# A minibinder against the tyrosine-bearing strand of an Ole e 1 family protein

A tyrosine lay at the center of this site, on a strand that offered both its backbone and its side chains to a partner. The target was a pollen Ole e 1 allergen and extensin family protein from flowering plants (Mesangiospermae), and the binder was an 81-residue minibinder. Binding was never measured; every structure and outcome here came from computational prediction.

Target sequence: MAVEGMVYCQSCSQAGSWSLTGARPLPSAKVGISCRDHKHRVGFYKSVKTDNNGYFYCPLEGLDLKKYYEGELVHACRVRLISSPNVECNLLTNINGGIEGSMLRDVNKTSAGEGYKTVIYSAGPLAFHPAYCPPEDHY

Starting binder sequence: GAYVNIRPPGSGESLNDEDIIGVVRVPDEEVELGETDHAEFMRIFREKLTERYKDDPKKLALIDEVIDDEDYTLVIKYEDN

Here is the predicted structure of the unmutated complex.
């Protein structure tokens, strides 16, 4: 089982909206994946960074599936933004739950290795906001 | 409270606790901080690990290495009392 997704930098023309139009992939952004057990308590936590394409991939190895399957696993785990190393794009947004927690989606995707299959869930896309956007009269 | 176990990232083959690098007890409210303020939680967690393993410098060096390299997973086990 694994979680994948994208992290973007929102364009200045869309700042303050829910739109990722014109957004650019954000490399080396850190996201956190946490899963709550059937008593709604955090039982698993892992962080990962995006690659040069703004893509993250997080294996959920070590997750005790017996404690989480009273409901669908997509309801137990959330992905959140942690930080961006890009000083020009390091303000958090709640686009698709980047602050409050992005839900997993079952997209019927698997990855096959040599004799193994991994179910891959999607989260986000998530985004940071640019730290400075020029005034509108400069467009 | 809860026991927060720090372990290396799994290989996809283990669902048990055999690879625990370290463990400390953390109040339940501080565990929740890991979702909302990652930096503050890690600061607290690292302080507790340092005190817990202060007499084991080899273990402390390993703990610091995996945290600094972000090469770990946290598994939380609650006291059900």
């Amino acid at each position: 089982m694994a979680v994948e997704g994208m992290v973007y930098c929102q364009s200045c023309s869309q700042a303050g909206s829910w739109s990722l139009t014109g957004a650019r992939p954000l490399p080396s952004a850190k996201v956190g994946i946490s899963c709550r057990d059937h008593k709604h308590r955090v039982g698993f936590y892992k962080s990962v960074k995006t690659d040069n394409n703004g893509y993250f991939y997080c294996p959920l190895e070590g997750l005790d599936l017996k404690k989480y399957y009273e409901g669908e696993l997509v309801h137990a785990c959330r992905v959140r933004l942690i930080s961006s190393p890009n000083v020009e794009c390091n303000l958090l947004t709640n686009i698709n739950g980047g602050i409050e927690g992005s839900m997993l989606r079952d997209v019927n995707k698997t990855s096959a290795g040599e004799g193994y299959k991994t179910v891959i869930y999607s989260a986000g896309p998530l985004a940071f906001h640019p730290a400075y956007c020029p005034p509108e009269d400069h467009y | 409270g809860a026991y927060v176990n720090i372990r290396p990232p799994g290989s996809g083959e283990s669902l048990n606790d055999e690879d625990i690098i370290g463990v400390v007890r953390v109040p339940d409210e501080e565990v929740e901080l890991g979702e909302t303020d990652h930096a503050e939680f890690m600061r607290i967690f690292r302080e507790k690990l340092t005190e817990r393993y202060k007499d084991d410098p080899k273990k402390l060096a390993l703990i610091d290495e995996v945290i600094d390299d972000e090469d770990y997973t946290l598994v939380i086990k609650y006291e059900d009392n």

The binder's third strand paired with target Gly43 and Tyr45, while its acidic residues met target Lys30, Arg36, Arg41 and Arg80. Each design carried one binder mutation and was compared with the parent sequence, meaning the best one up to that point.

## The central strand pair and its surroundings

The first design put methionine in place of Leu74, a third-strand residue that lay against target Tyr45 and hydrogen bonded to its backbone. Predicted binding was essentially unchanged. Methionine kept both contacts, and binder Tyr72 gained contacts with target Tyr45 and Ser47. A flexible nonpolar chain of similar size apparently served as well, and leucine stayed.

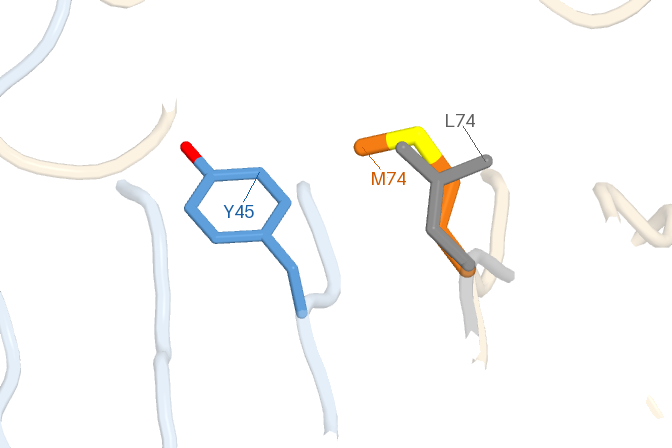
Methionine (orange) in place of Leu74 (gray), with target Tyr45 (blue). The close-ups each come from a single predicted structure, whose polar contacts are dashed; a bond that most other predictions lack is treated as absent in the text.

Histidine in place of Gly10 altered a loop residue that only grazed target Glu61. It brought neither a predicted gain nor a loss. Histidine made equally little contact, which probably explained the result.

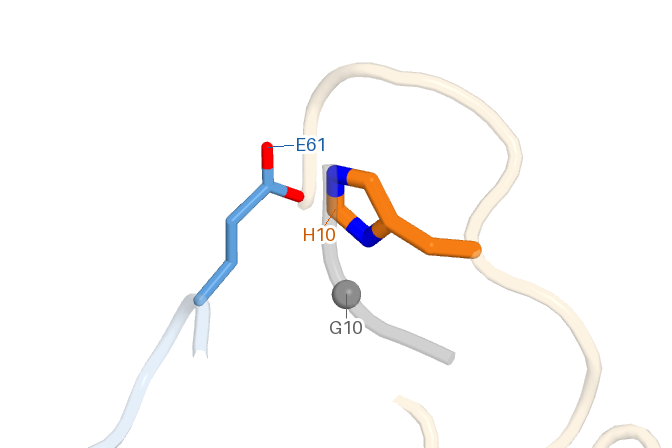
Histidine in place of Gly10 near target Glu61, with the old binder overlaid on the new pose.

In the first helix, leucine went in place of Gly34, which scarcely reached target Tyr45. This design was predicted to bind far more tightly and became the parent sequence. Leucine rested against the tyrosine, and binder Glu70 and Tyr72 gained backbone hydrogen bonds with target Ser47. The added side chain plausibly filled space beside the ring, and leucine also suits a helix better than glycine does.

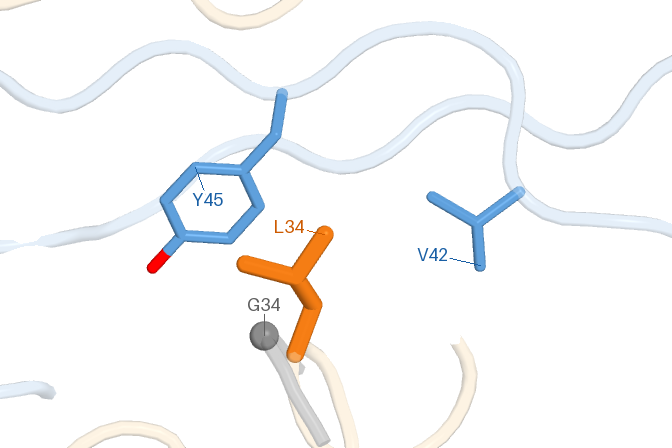
Leucine in place of Gly34, with target Val42 and Tyr45.

## Along the binder's third strand

Methionine was tried in place of Tyr78, which leaned on target Arg41 and Val42 and hydrogen bonded to the Val42 backbone. The result was a large predicted loss. Methionine touched target Arg41 and Gly43 but lacked the hydrogen bond, and the binder shifted, losing the packing of its His38 against target Tyr45. The ring at position 78 may have helped hold the binder in position.

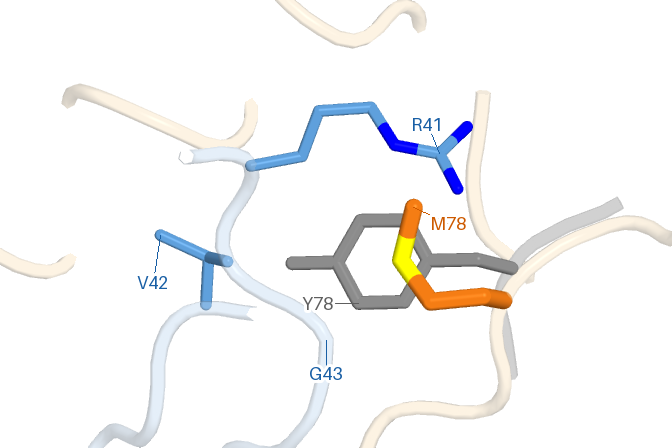
Methionine in place of Tyr78 near target Arg41, Val42 and Gly43, with the old binder overlaid on the new pose.

Isoleucine in place of Thr73, which sat against target Phe44, left predicted binding about level. It kept that contact and also reached target Lys46 and Glu61, but nonpolar contact with charged neighbors perhaps offered little.

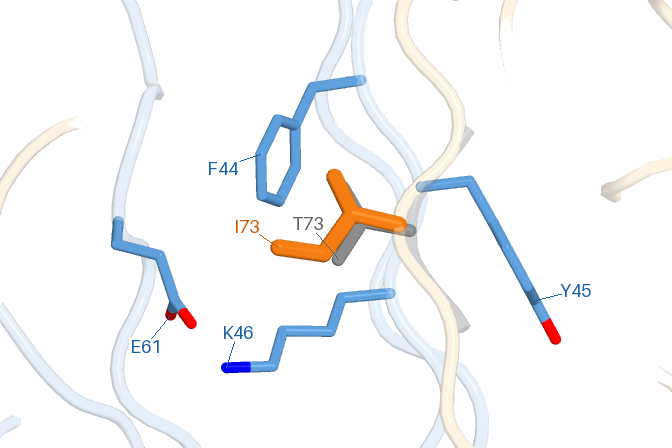
Isoleucine in place of Thr73, with target Phe44, Tyr45, Lys46 and Glu61.

Glutamine in place of Tyr78 again changed the contact with target Arg41 and Val42. It was predicted to destabilize the complex severely. Glutamine still touched Arg41 and hydrogen bonded to the Val42 backbone, but no longer packed against that valine. The hydrogen bond therefore seemed insufficient without the broad aromatic surface.

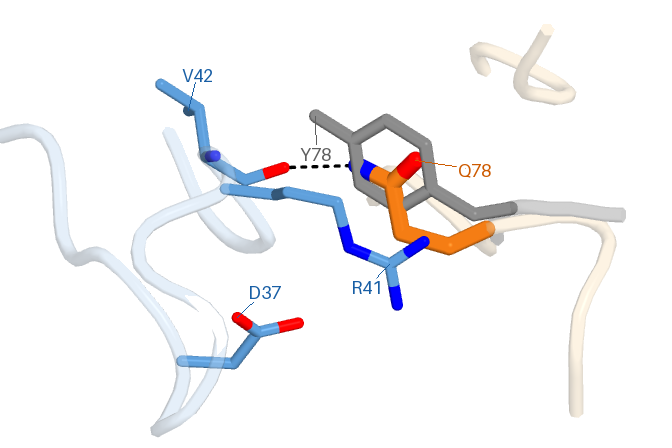
Glutamine in place of Tyr78, with target Asp37, Arg41 and Val42.

## The outer loop and the second helix

Leucine in place of Glu13 changed a loop residue that brushed target Glu61 and Gly62. The prediction hardly moved. Leucine only skimmed those residues and target Tyr116, presumably burying little surface.

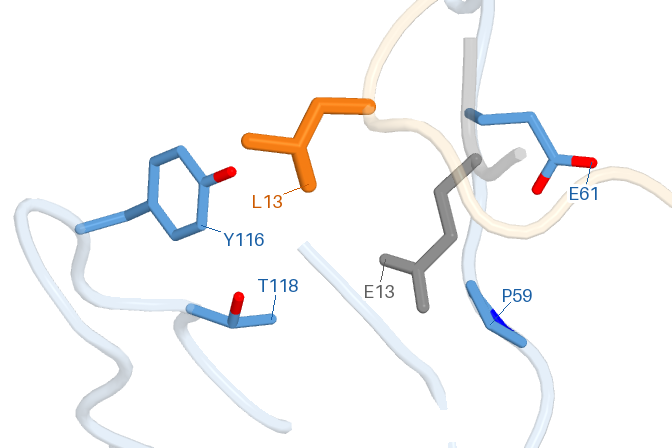
Leucine in place of Glu13, with target Pro59, Glu61, Tyr116 and Thr118.

At the same lightly engaged position, histidine in place of Glu13 was predicted to bind much like the parent sequence. It lay against target Tyr116 and formed a hydrogen bond with it, suggesting that a new contact at the rim need not add much.

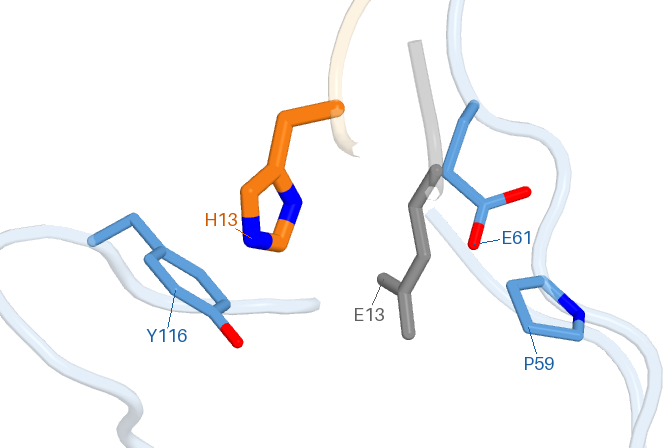
Histidine in place of Glu13, with target Pro59, Glu61 and Tyr116.

The second helix received aspartate in place of His38, which touched target Tyr45 and Ile82 and hydrogen bonded to the tyrosine. Predicted binding held steady. Aspartate kept that bond and the Ile82 contact and added a salt bridge to target Lys30. Other salt bridges appeared while binder Glu70 and Tyr72 lost their bonds to target Ser47, so the changes may have canceled.

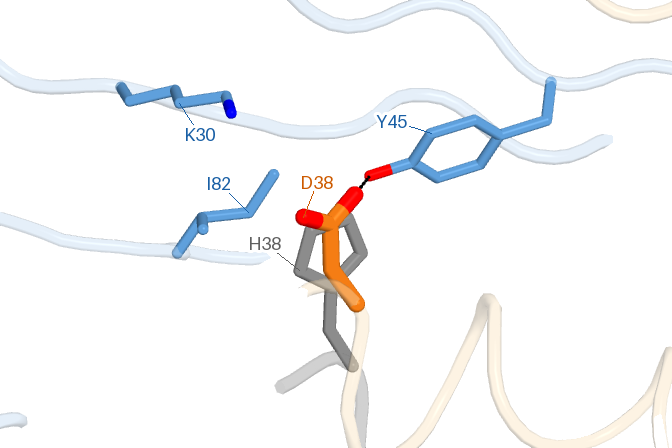
Aspartate in place of His38, with target Lys30, Tyr45 and Ile82.

## From the center to the charged rim

Aspartate in place of Leu74 altered the residue paired with target Tyr45. This was predicted to diminish binding sharply. Both the packing and the backbone bond to the tyrosine disappeared, the binder moved, and aspartate lay against target Lys46 instead. A charge was probably too costly to bury where leucine had been.

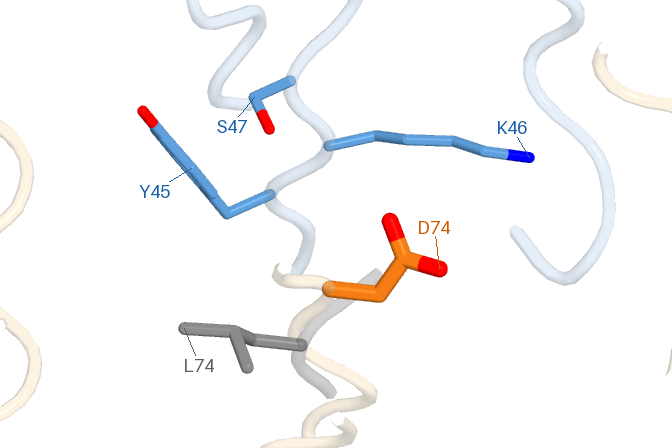
Aspartate in place of Leu74, with target Tyr45, Lys46 and Ser47.

Histidine in place of Ser14, a loop residue in faint contact with target Gly62, made no appreciable predicted difference. The new side chain merely grazed target Glu61 and seemed to remain peripheral.

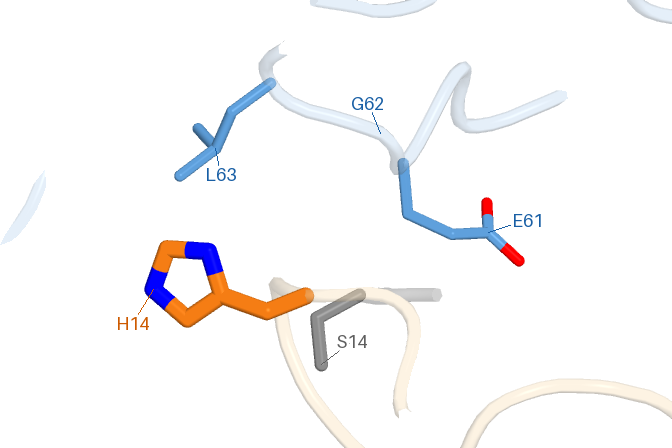
Histidine in place of Ser14, with target Glu61, Gly62 and Leu63.

In the loop before the third strand, aspartate went in place of Glu70, which lay against target Lys30 in a salt bridge and made a backbone hydrogen bond with target Ser47. The complex was predicted to be about as stable as before. Aspartate bridged both target Lys30 and Lys49, perhaps offsetting the Ser47 bonds lost here and at binder Tyr72.

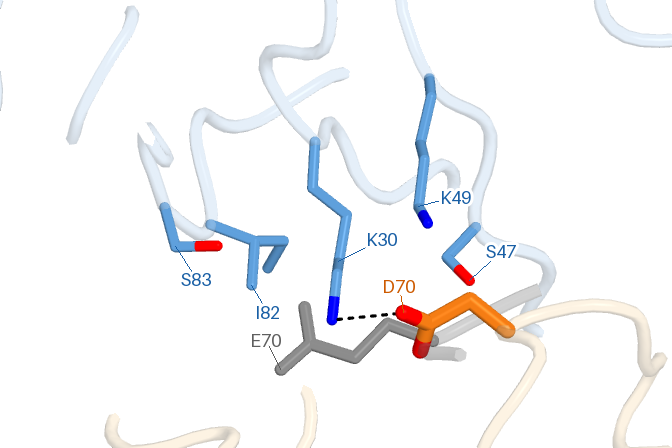
Aspartate in place of Glu70, with target Lys30, Ser47 and Lys49.

Phenylalanine in place of Glu32 changed a first-helix residue that formed a salt bridge with target Arg36. The design was predicted to bind more weakly. The ring hardly reached target His40, and binder Ile76 lost contact with target Phe44. A useful charge pair had apparently been traded for very little packing.

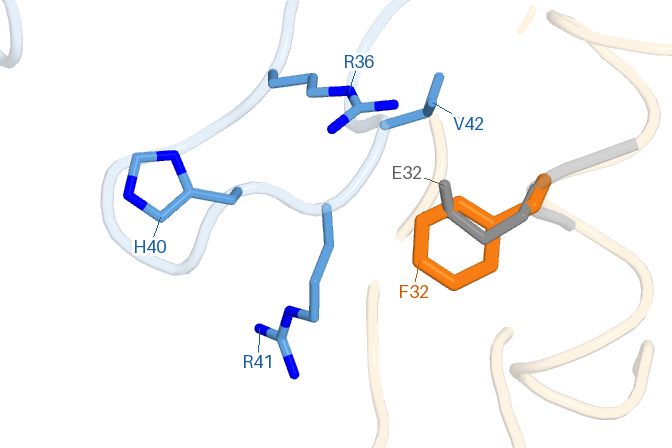
Phenylalanine in place of Glu32, with target Arg36, His40, Arg41 and Val42.

Aspartate in place of Glu13 shortened the side chain on the fringe of target Glu61 and Gly62. Predicted binding stayed much the same, as did the marginal contacts. With leucine and histidine also tolerated, this position seemed indifferent to charge.

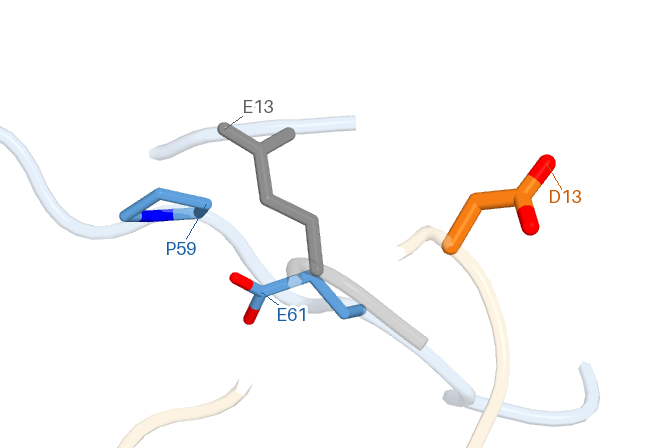
Aspartate in place of Glu13, with target Pro59 and Glu61.

## The third strand and the loop leading into it

Tryptophan in place of Leu74 set an aromatic residue opposite target Tyr45. A large predicted loss followed, although the packing and backbone bond to the tyrosine survived. Binder Tyr72 lost its backbone bond with target Ser47, but so it had in designs with no predicted penalty. The contacts thus left the loss unexplained; the bulky ring may have strained the fit.

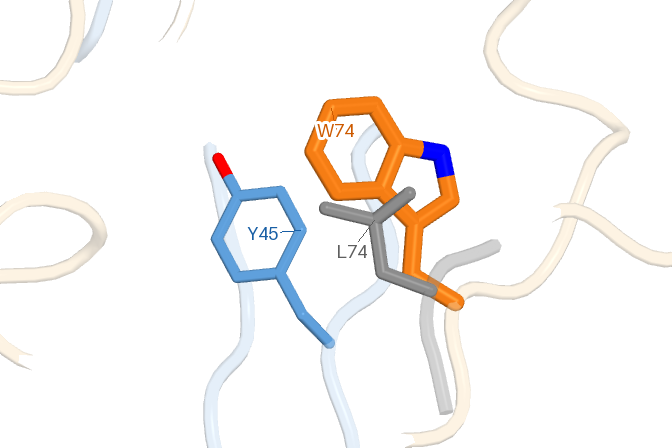
Tryptophan in place of Leu74, with target Tyr45.

Next came glycine in place of Glu70, the loop residue that engaged target Lys30 and Ser47. The mutation was predicted to boost binding, and it joined Leu34 in the parent sequence. Glycine gave up the salt bridge but kept the Ser47 bond, while binder Asp68 gained a backbone hydrogen bond with target Lys30. Glycine's conformational freedom, which neither acidic residue offered, may have let the loop settle more comfortably.

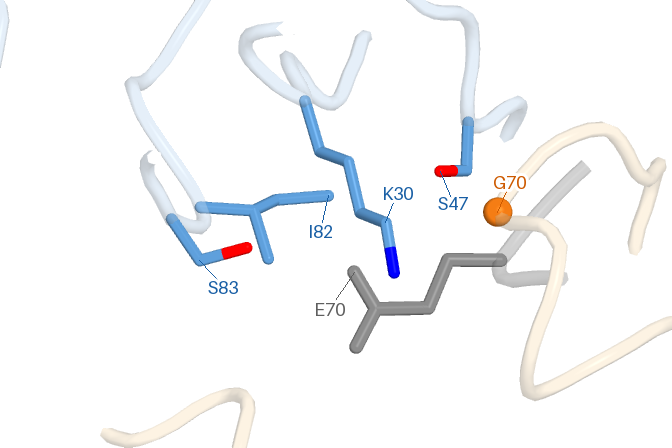
Glycine in place of Glu70, with target Lys30, Ser47, Ile82 and Ser83.

Threonine in place of Asp71, which lightly touched target Ser47 and Val48, was predicted to be neutral. Threonine only brushed target Ser47 and Lys49, and binder Tyr72 lost its packing against target Tyr45. Neither side chain at position 71 appeared to contribute much.

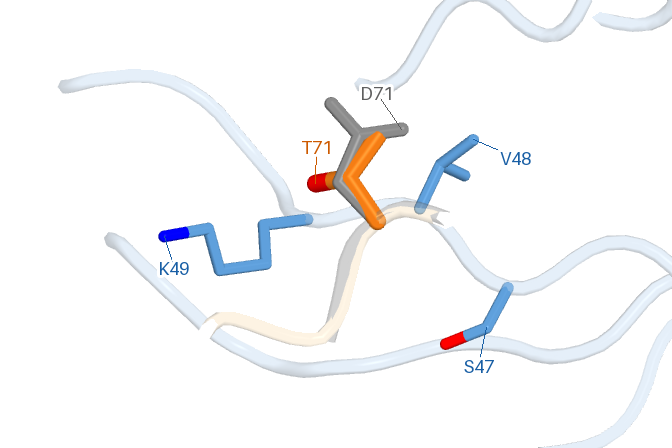
Threonine in place of Asp71, with target Ser47, Val48 and Lys49.

Glutamate in place of Tyr78 put an acid where the ring had met target Arg41 and Val42. It was predicted to diminish binding. Glutamate formed a salt bridge with Arg41, but binder Asp80 lost its own, and the Val42 contacts vanished. The new charge pair seemingly just replaced an existing one.

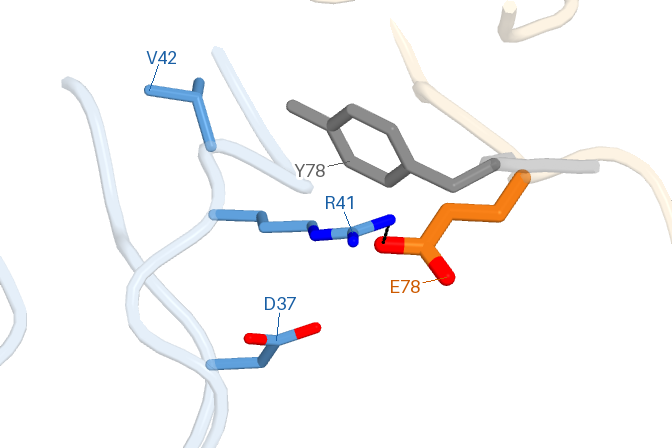
Glutamate in place of Tyr78, with target Asp37, Arg41 and Val42.

## The whole interface

The best design carried leucine in place of Gly34 and glycine in place of Glu70, and was predicted to bind far more tightly than the start.

Final binder sequence: GAYVNIRPPGSGESLNDEDIIGVVRVPDEEVELLETDHAEFMRIFREKLTERYKDDPKKLALIDEVIDDGDYTLVIKYEDN

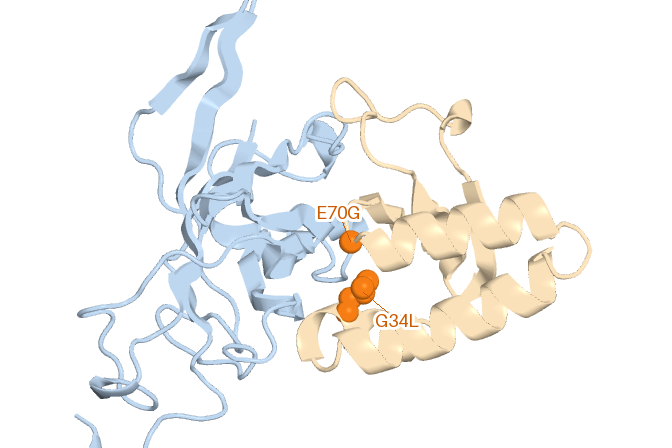
The whole final complex, with the target in pale blue, the binder in pale orange and the side chains that differ from the start as orange spheres.

The predictions favored a binder strand whose Tyr72, Leu74 and Ile76 paired with the backbone of target Ser47, Tyr45 and Gly43. Around target Tyr45, they preferred leucine to glycine at binder position 34, and a medium-sized nonpolar side chain at 74. Tyrosine was the best residue tried at binder position 78, where it combined packing with a hydrogen bond.

Toward the edges, the predictions favored glycine at binder position 70 and glutamate at 32, facing target Arg36. Binder Glu35 and Asp80 also paired with target arginines, though neither was varied. Binder positions 10, 13, 14, 38, 71 and 73 tolerated the mutations tried without benefit. The changes to avoid, by prediction, were an acid or a very large ring at 74, loss of the tyrosine at 78, and an aromatic replacement for the acid at 32.